CheW is a bacterial adaptor protein that couples chemotaxis receptors to the kinase CheA. The site in question spans several of its strands, the neighbouring loops and a short stretch of helix near its C-terminus.

Target sequence: MADVQVNDFDTKQFIVFSLGDERFGIDSLKITTIDRMKTITRVPKTPSYIKGVINLRGDIIPVMDLRDRFNLPAVEETEETRIIILKLEEVSIGVIVDQVQQTIQLSGEDIENTTSLINSAAAEYIFGIGKVGGEIVTLINFEKLVKL

The starting design, a 67-residue minibinder: DEDDDDDEDDEDEIREKIEKLVKNAVKALKIILLLSGDKENAEELYEAFAEAAAEIIKEAIAEAEEE

Computed backbone of the complex, before any changes:
């Protein structure tokens, strides 16, 4: 557990999650909670990456399978599988990930442009690449989902 | 006389829970429509979502009544 007081001027905190061998980061301020898998009520007639909806303490939240959305092979749920609940303005969505790791702190100097990520199914959501301890973390946000 | 107030409070609490669930279901439907991106299937998706939402709302109400 990295409980670090953040210097707000130049750094942002990201929560790192994985899909297979790939590491992704989401701004922690966009995350409401990280839950274990729950029973998902299927909504027919949706694209396959929309798994359905969950009831989270009285909130009905749509859930998206990120592996499917990013065209990655399906895997079986494990004890490490998580649903990350994102707050995007006034709406919430859940995204299923293989596991959630620790938080990291990144400054603007730690973030590079995404020009090297051409043709990725995730490219629409990518805004940068972060480097931490020799590892690469692909930085994403889902704000485009609510700004049509 | 005063017994009516107790019954009314229980009914108001259940009504508020249902109204919140419906409001949240509408928000969820909007997101699902955006994620799907298929305007031609919007009406079919609305109907499918309504059925799924009704099931999850019923389960949520049942859980609240067990408390």

All structures and binding changes here came from computer modelling of predicted interfaces; none was measured. Each mutant was compared with the baseline, the best design so far. At first that was the starting design, which the model could not place reliably on CheW.

I31P with A48T was expected to make little difference, and neither substitution was kept. Proline usually disrupts a helix, but with no reliable pose before or after, there were no contacts to interpret.

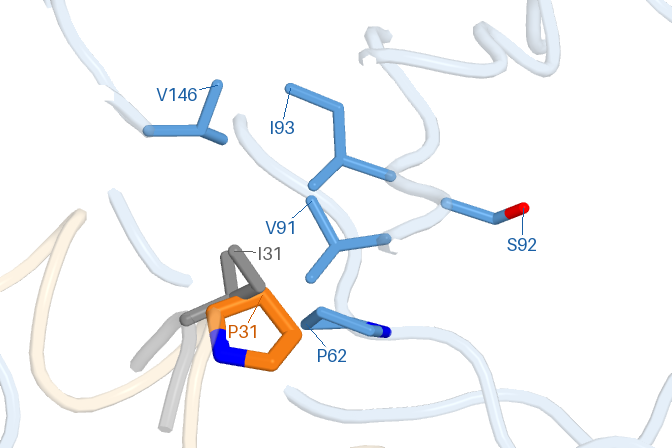
I31P near CheW's Val91 and Ile93, with the old side chain gray, the new one orange and target residues blue. Throughout, dashed lines are the polar contacts of just the one model drawn; some don't hold up in repeat predictions, and the text doesn't count them.

A28Q with L45F was expected to hurt. Enlarging one side chain on each of the binder's two helices left its position uncertain, so the cause was unclear.

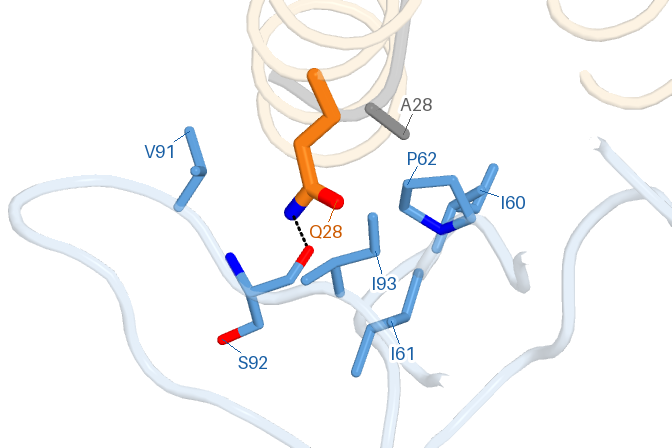
A28Q near CheW's Ile60 and Pro62.

The mutant carrying N24Q and L35P was expected to hurt binding too. Proline lacks the backbone NH that a helix uses for hydrogen bonding and may have disturbed helix 1, though no dependable pose supported that explanation.

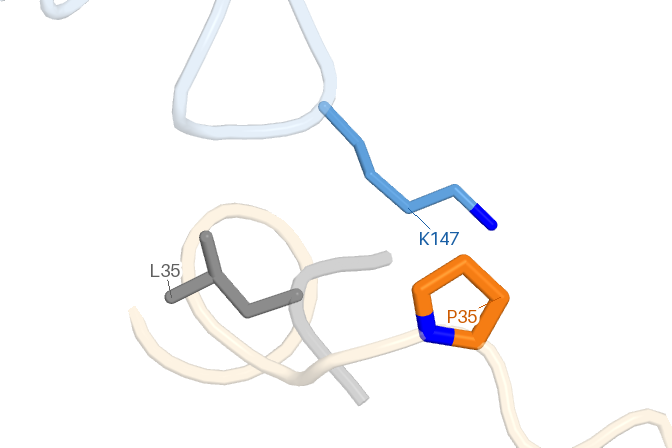
L35P near CheW's Lys147, with the old binder laid onto the new pose.

For L34F with A52W, the prediction was again that they would hurt. Both introduced aromatic rings, but the binder still had no settled placement to show why.

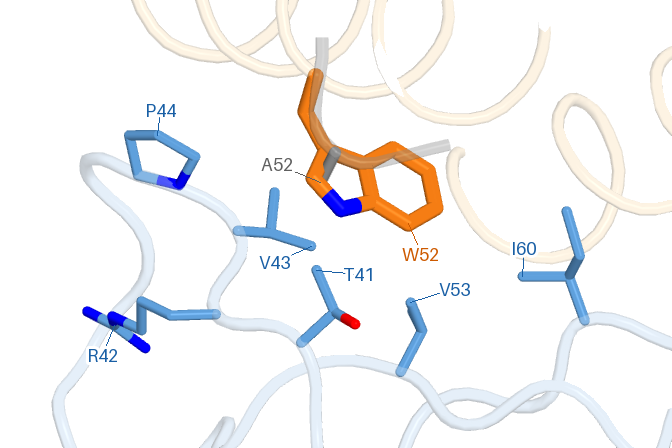
A52W near CheW's Thr41, Val43 and Val53.

N24T and I31L together were expected to help greatly, and a well-defined complex emerged. The binder's Thr24 rested against CheW's Asp59 and hydrogen-bonded to the backbone of neighbouring Ile60, while its Leu31 met the target's Val91 and Ile93. Threonine offers both a hydroxyl and a small nonpolar surface, and leucine suits a hydrophobic patch, so either could have settled the pose. This mutant became the baseline.

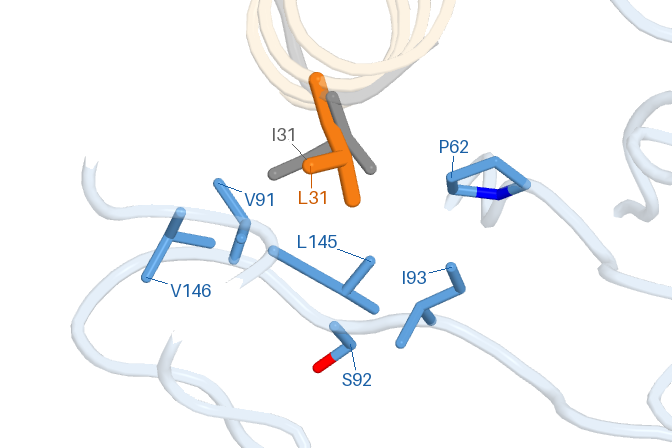
I31L near CheW's Val91 and Ile93.

L34N and A52S were expected to hurt. Binder position 34 traded nonpolar contact with CheW's Leu148 for a hydrogen bond to its Val146 backbone. Where Ala52 had only grazed the target, serine bonded to the backbone of Arg42 and leaned on Val43. The new bonds may not have repaid the cost of pulling polar groups out of water.

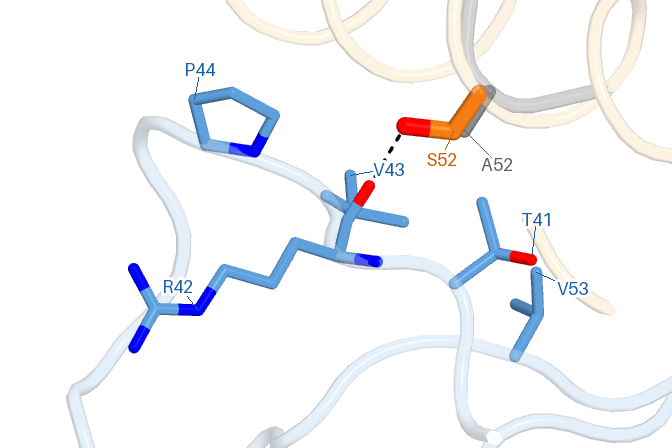
A52S near CheW's Arg42 and Val43.

Pairing L35H with A52Y was also expected to hurt. The binder's Leu35 had touched CheW's Leu145 and made a hydrogen bond from its own backbone to Tyr49. Histidine bonded to Tyr49 and the Val146 backbone, while the new tyrosine reached the target's Thr41, Val53 and Ile60. Losses elsewhere, including binder Leu31's contact with CheW's Ile93, may have outweighed those gains.

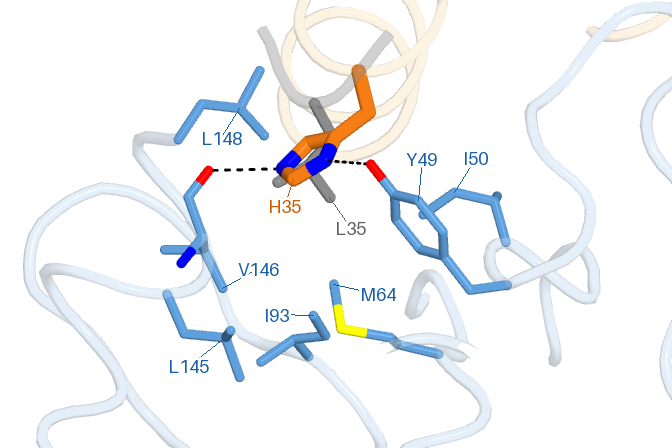
L35H near CheW's Tyr49, Ile50 and Val146.

A25E with E44D was expected to hurt badly, and the binder lost its defined pose. Its Ala25 had sat against CheW's Ile60, probably a poor place for a larger, charged side chain. Its Glu44 had only brushed the target's Lys45, although the two effects could not be separated.

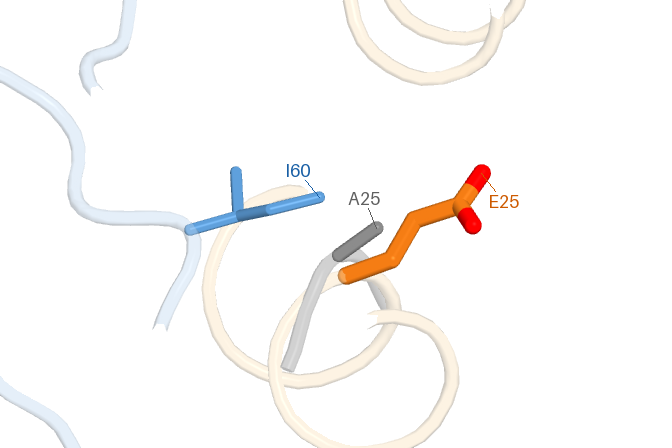
A25E near CheW's Ile60.

The model expected L35V and A48R to hurt severely, and it could no longer place the binder reliably. Valine may have been too short to reach CheW's Leu145 as leucine had, and arginine may have crowded the spot where the binder's Ala48 met the target's Pro44.

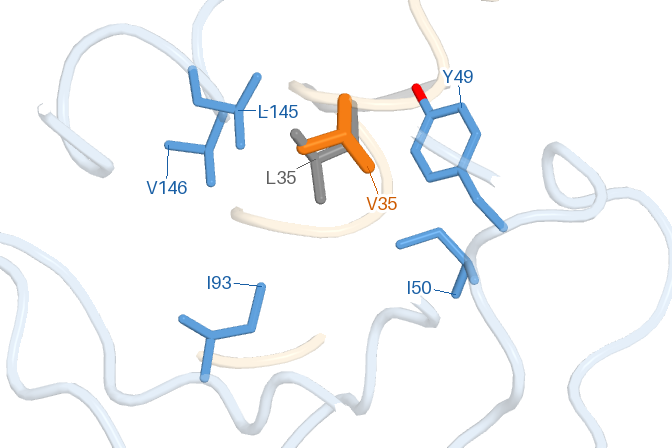
L35V near CheW's Tyr49, Ile50 and Leu145.

A28L plus A48L was likewise expected to hurt greatly. The binder's Ala28 had nestled against CheW's Ile60 and Pro62, and its Ala48 against Pro44. Leucine preserved the nonpolar chemistry, yet the pose became uncertain, suggesting that at least one site lacked room.

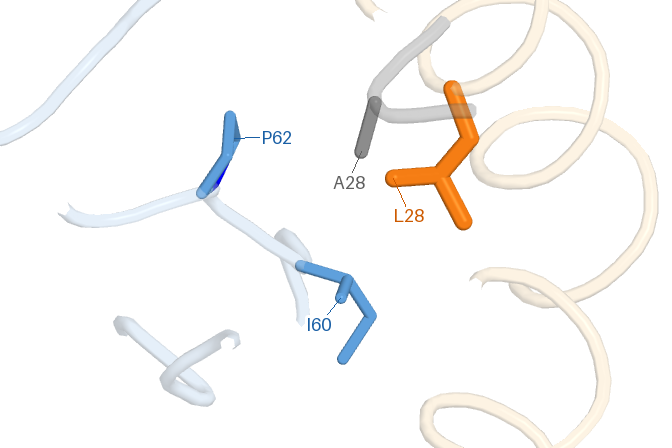
A28L near CheW's Ile60 and Pro62.

L21M with A48N was expected to help, and both were carried forward. Methionine kept leucine's contacts with CheW's Gly58 and Ile60. Asparagine stayed against the target's Pro44 and added a hydrogen bond to its backbone, which alanine's side chain cannot make. The binder's Glu44 also settled against CheW's Lys45. The added bond was a plausible contributor, though neither substitution was tested alone.

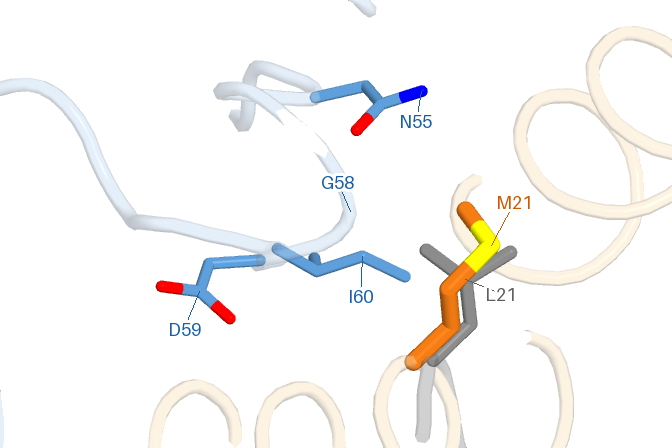
L21M near CheW's Gly58 and Ile60.

L35W and S36Y were expected to hurt sharply, leaving no trustworthy pose. In the baseline, the binder's Leu35 lay against CheW's Ile50 and its Ser36 against Pro47. Two adjacent aromatic side chains may have been more than this target loop could accommodate.

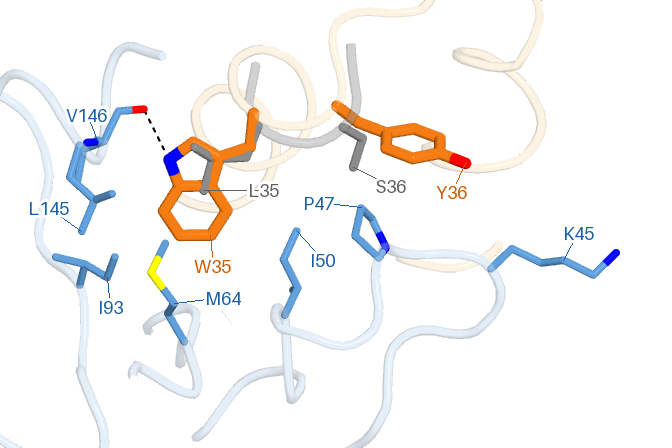
L35W and S36Y near CheW's Pro47, Ile50 and Met64.

Combining A25I with E44Y was expected to hurt a great deal, and the placement again became unreliable. Isoleucine added bulk where alanine had met CheW's Ile60, and tyrosine removed a negative charge beside its Lys45. Both mutants that enlarged binder position 25 fared poorly, hinting at a tight fit, but both also altered Glu44.

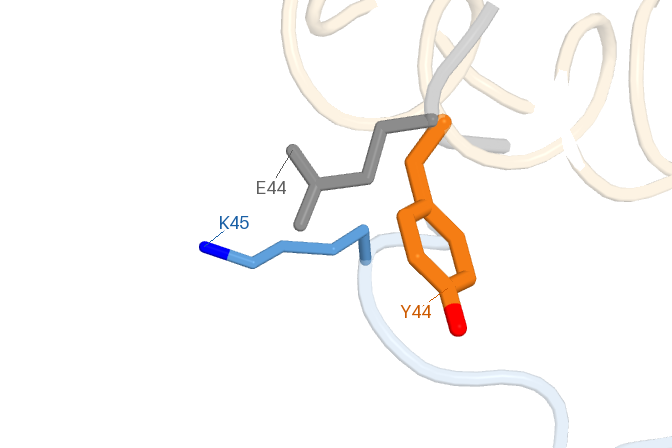
E44Y near CheW's Lys45, with the mutant laid onto the earlier design's pose.

K20R with M21F was expected to leave binding about the same. Lysine had only skirted the target, whereas arginine formed a salt bridge with CheW's Asp59. Phenylalanine retained methionine's contacts and added the target's Asn55. The contacts did not explain the lack of benefit, and the baseline stood.

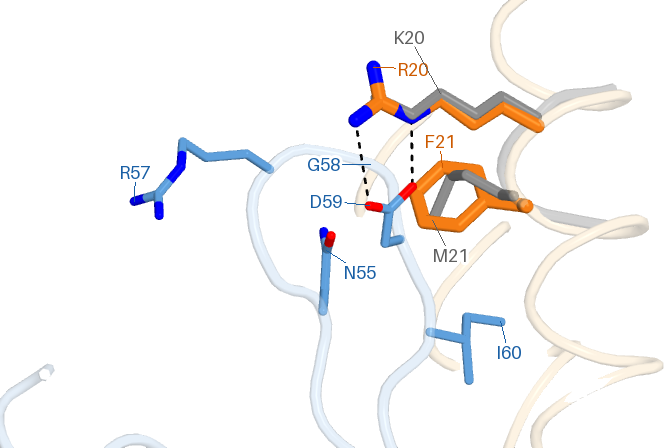
M21F and K20R near CheW's Asn55, Asp59 and Ile60.

I32V and L35K were expected to hurt heavily, with the binder's position once more in doubt. Its Ile32 had rested on CheW's Pro62 and its Leu35 on Ile50. Shortening one and putting a charge on the other probably undermined this hydrophobic region.

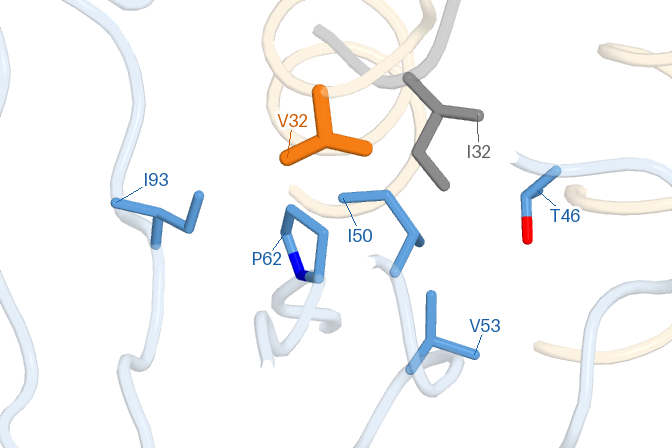
I32V near CheW's Ile50 and Pro62, with the mutant laid onto the earlier design's pose.

Together, L34R and L45I were expected to help, making this mutant the baseline. Where the binder's Leu34 had touched CheW's Val146, arginine hydrogen-bonded to that residue's backbone and lay along Lys147. Carbonyls at the end of a helix often make good partners for arginine. Binder position 45 kept its contact with the target's Thr46 and added Lys45. Farther away, the binder's Lys20 gained a bond to CheW's Arg57 backbone, so the benefit may have been spread across the interface.

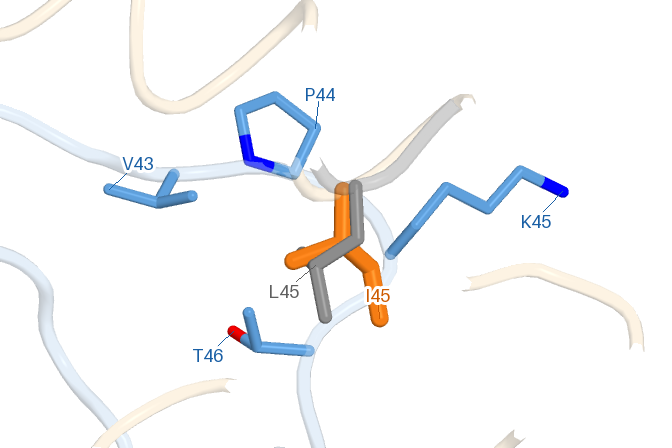
L45I near CheW's Lys45 and Thr46.

K20Y with I45N was expected to hurt greatly. Tyrosine hydrogen-bonded to CheW's Asp59 but gave up lysine's salt bridge there and its bond to the Arg57 backbone. Asparagine lost isoleucine's contact with the target's Thr46 and scarcely reached Lys45. Losing either the charge or the nonpolar packing could have been responsible.

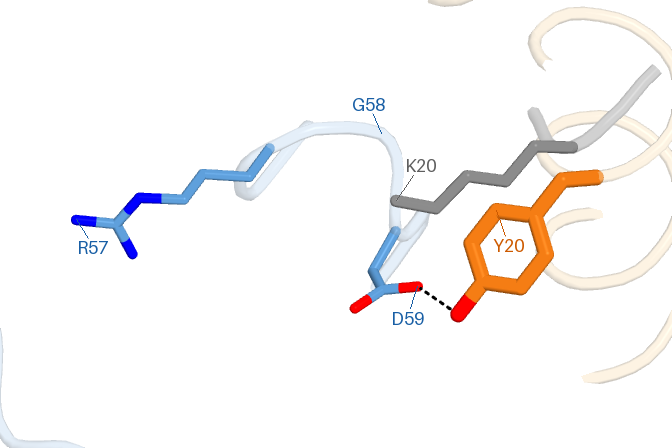
K20Y near CheW's Arg57, Gly58 and Asp59.

The best design overall carried L21M, N24T, I31L, L34R, L45I and A48N, and was predicted to bind far better than the start.

Final sequence: DEDDDDDEDDEDEIREKIEKMVKTAVKALKLILRLSGDKENAEEIYENFAEAAAEIIKEAIAEAEEE

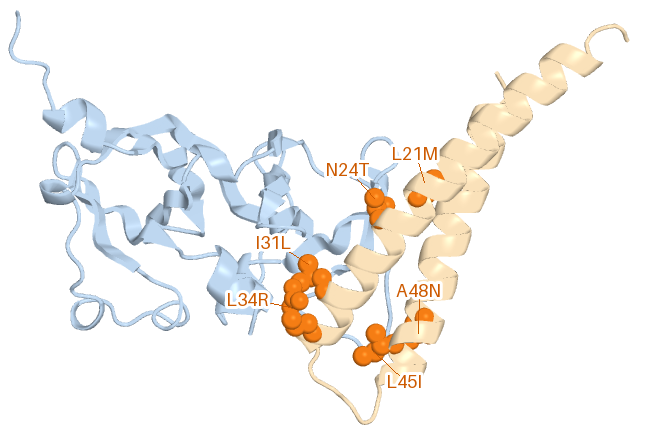
The final complex, with CheW pale blue, the binder pale orange and side chains that differ from the start as orange spheres.

Against CheW, the predictions favored a nonpolar core of moderately sized side chains. On binder helix 1, Leu31, Ile32 and Leu35 covered the target patch formed by Ile50, Pro62, Met64, Val91, Ile93 and Val146. The binder's Met21, Ala25, Ile56 and Ile57 gathered around CheW's Ile60, and its Phe49 met Val43 and Val53.

Around that core, they favored polar side chains able to reach CheW's backbone: threonine at binder position 24, arginine at 34, asparagine at 48 and lysine at 20, whose positive charge also paired with the target's Asp59. They argued for keeping alanine at binder positions 25, 28 and 52, leucine at 35 and a nonpolar residue at 45, and for avoiding bulky side chains at 36 and 48. Because the substitutions always came in pairs, each of these single-position preferences remains an inference.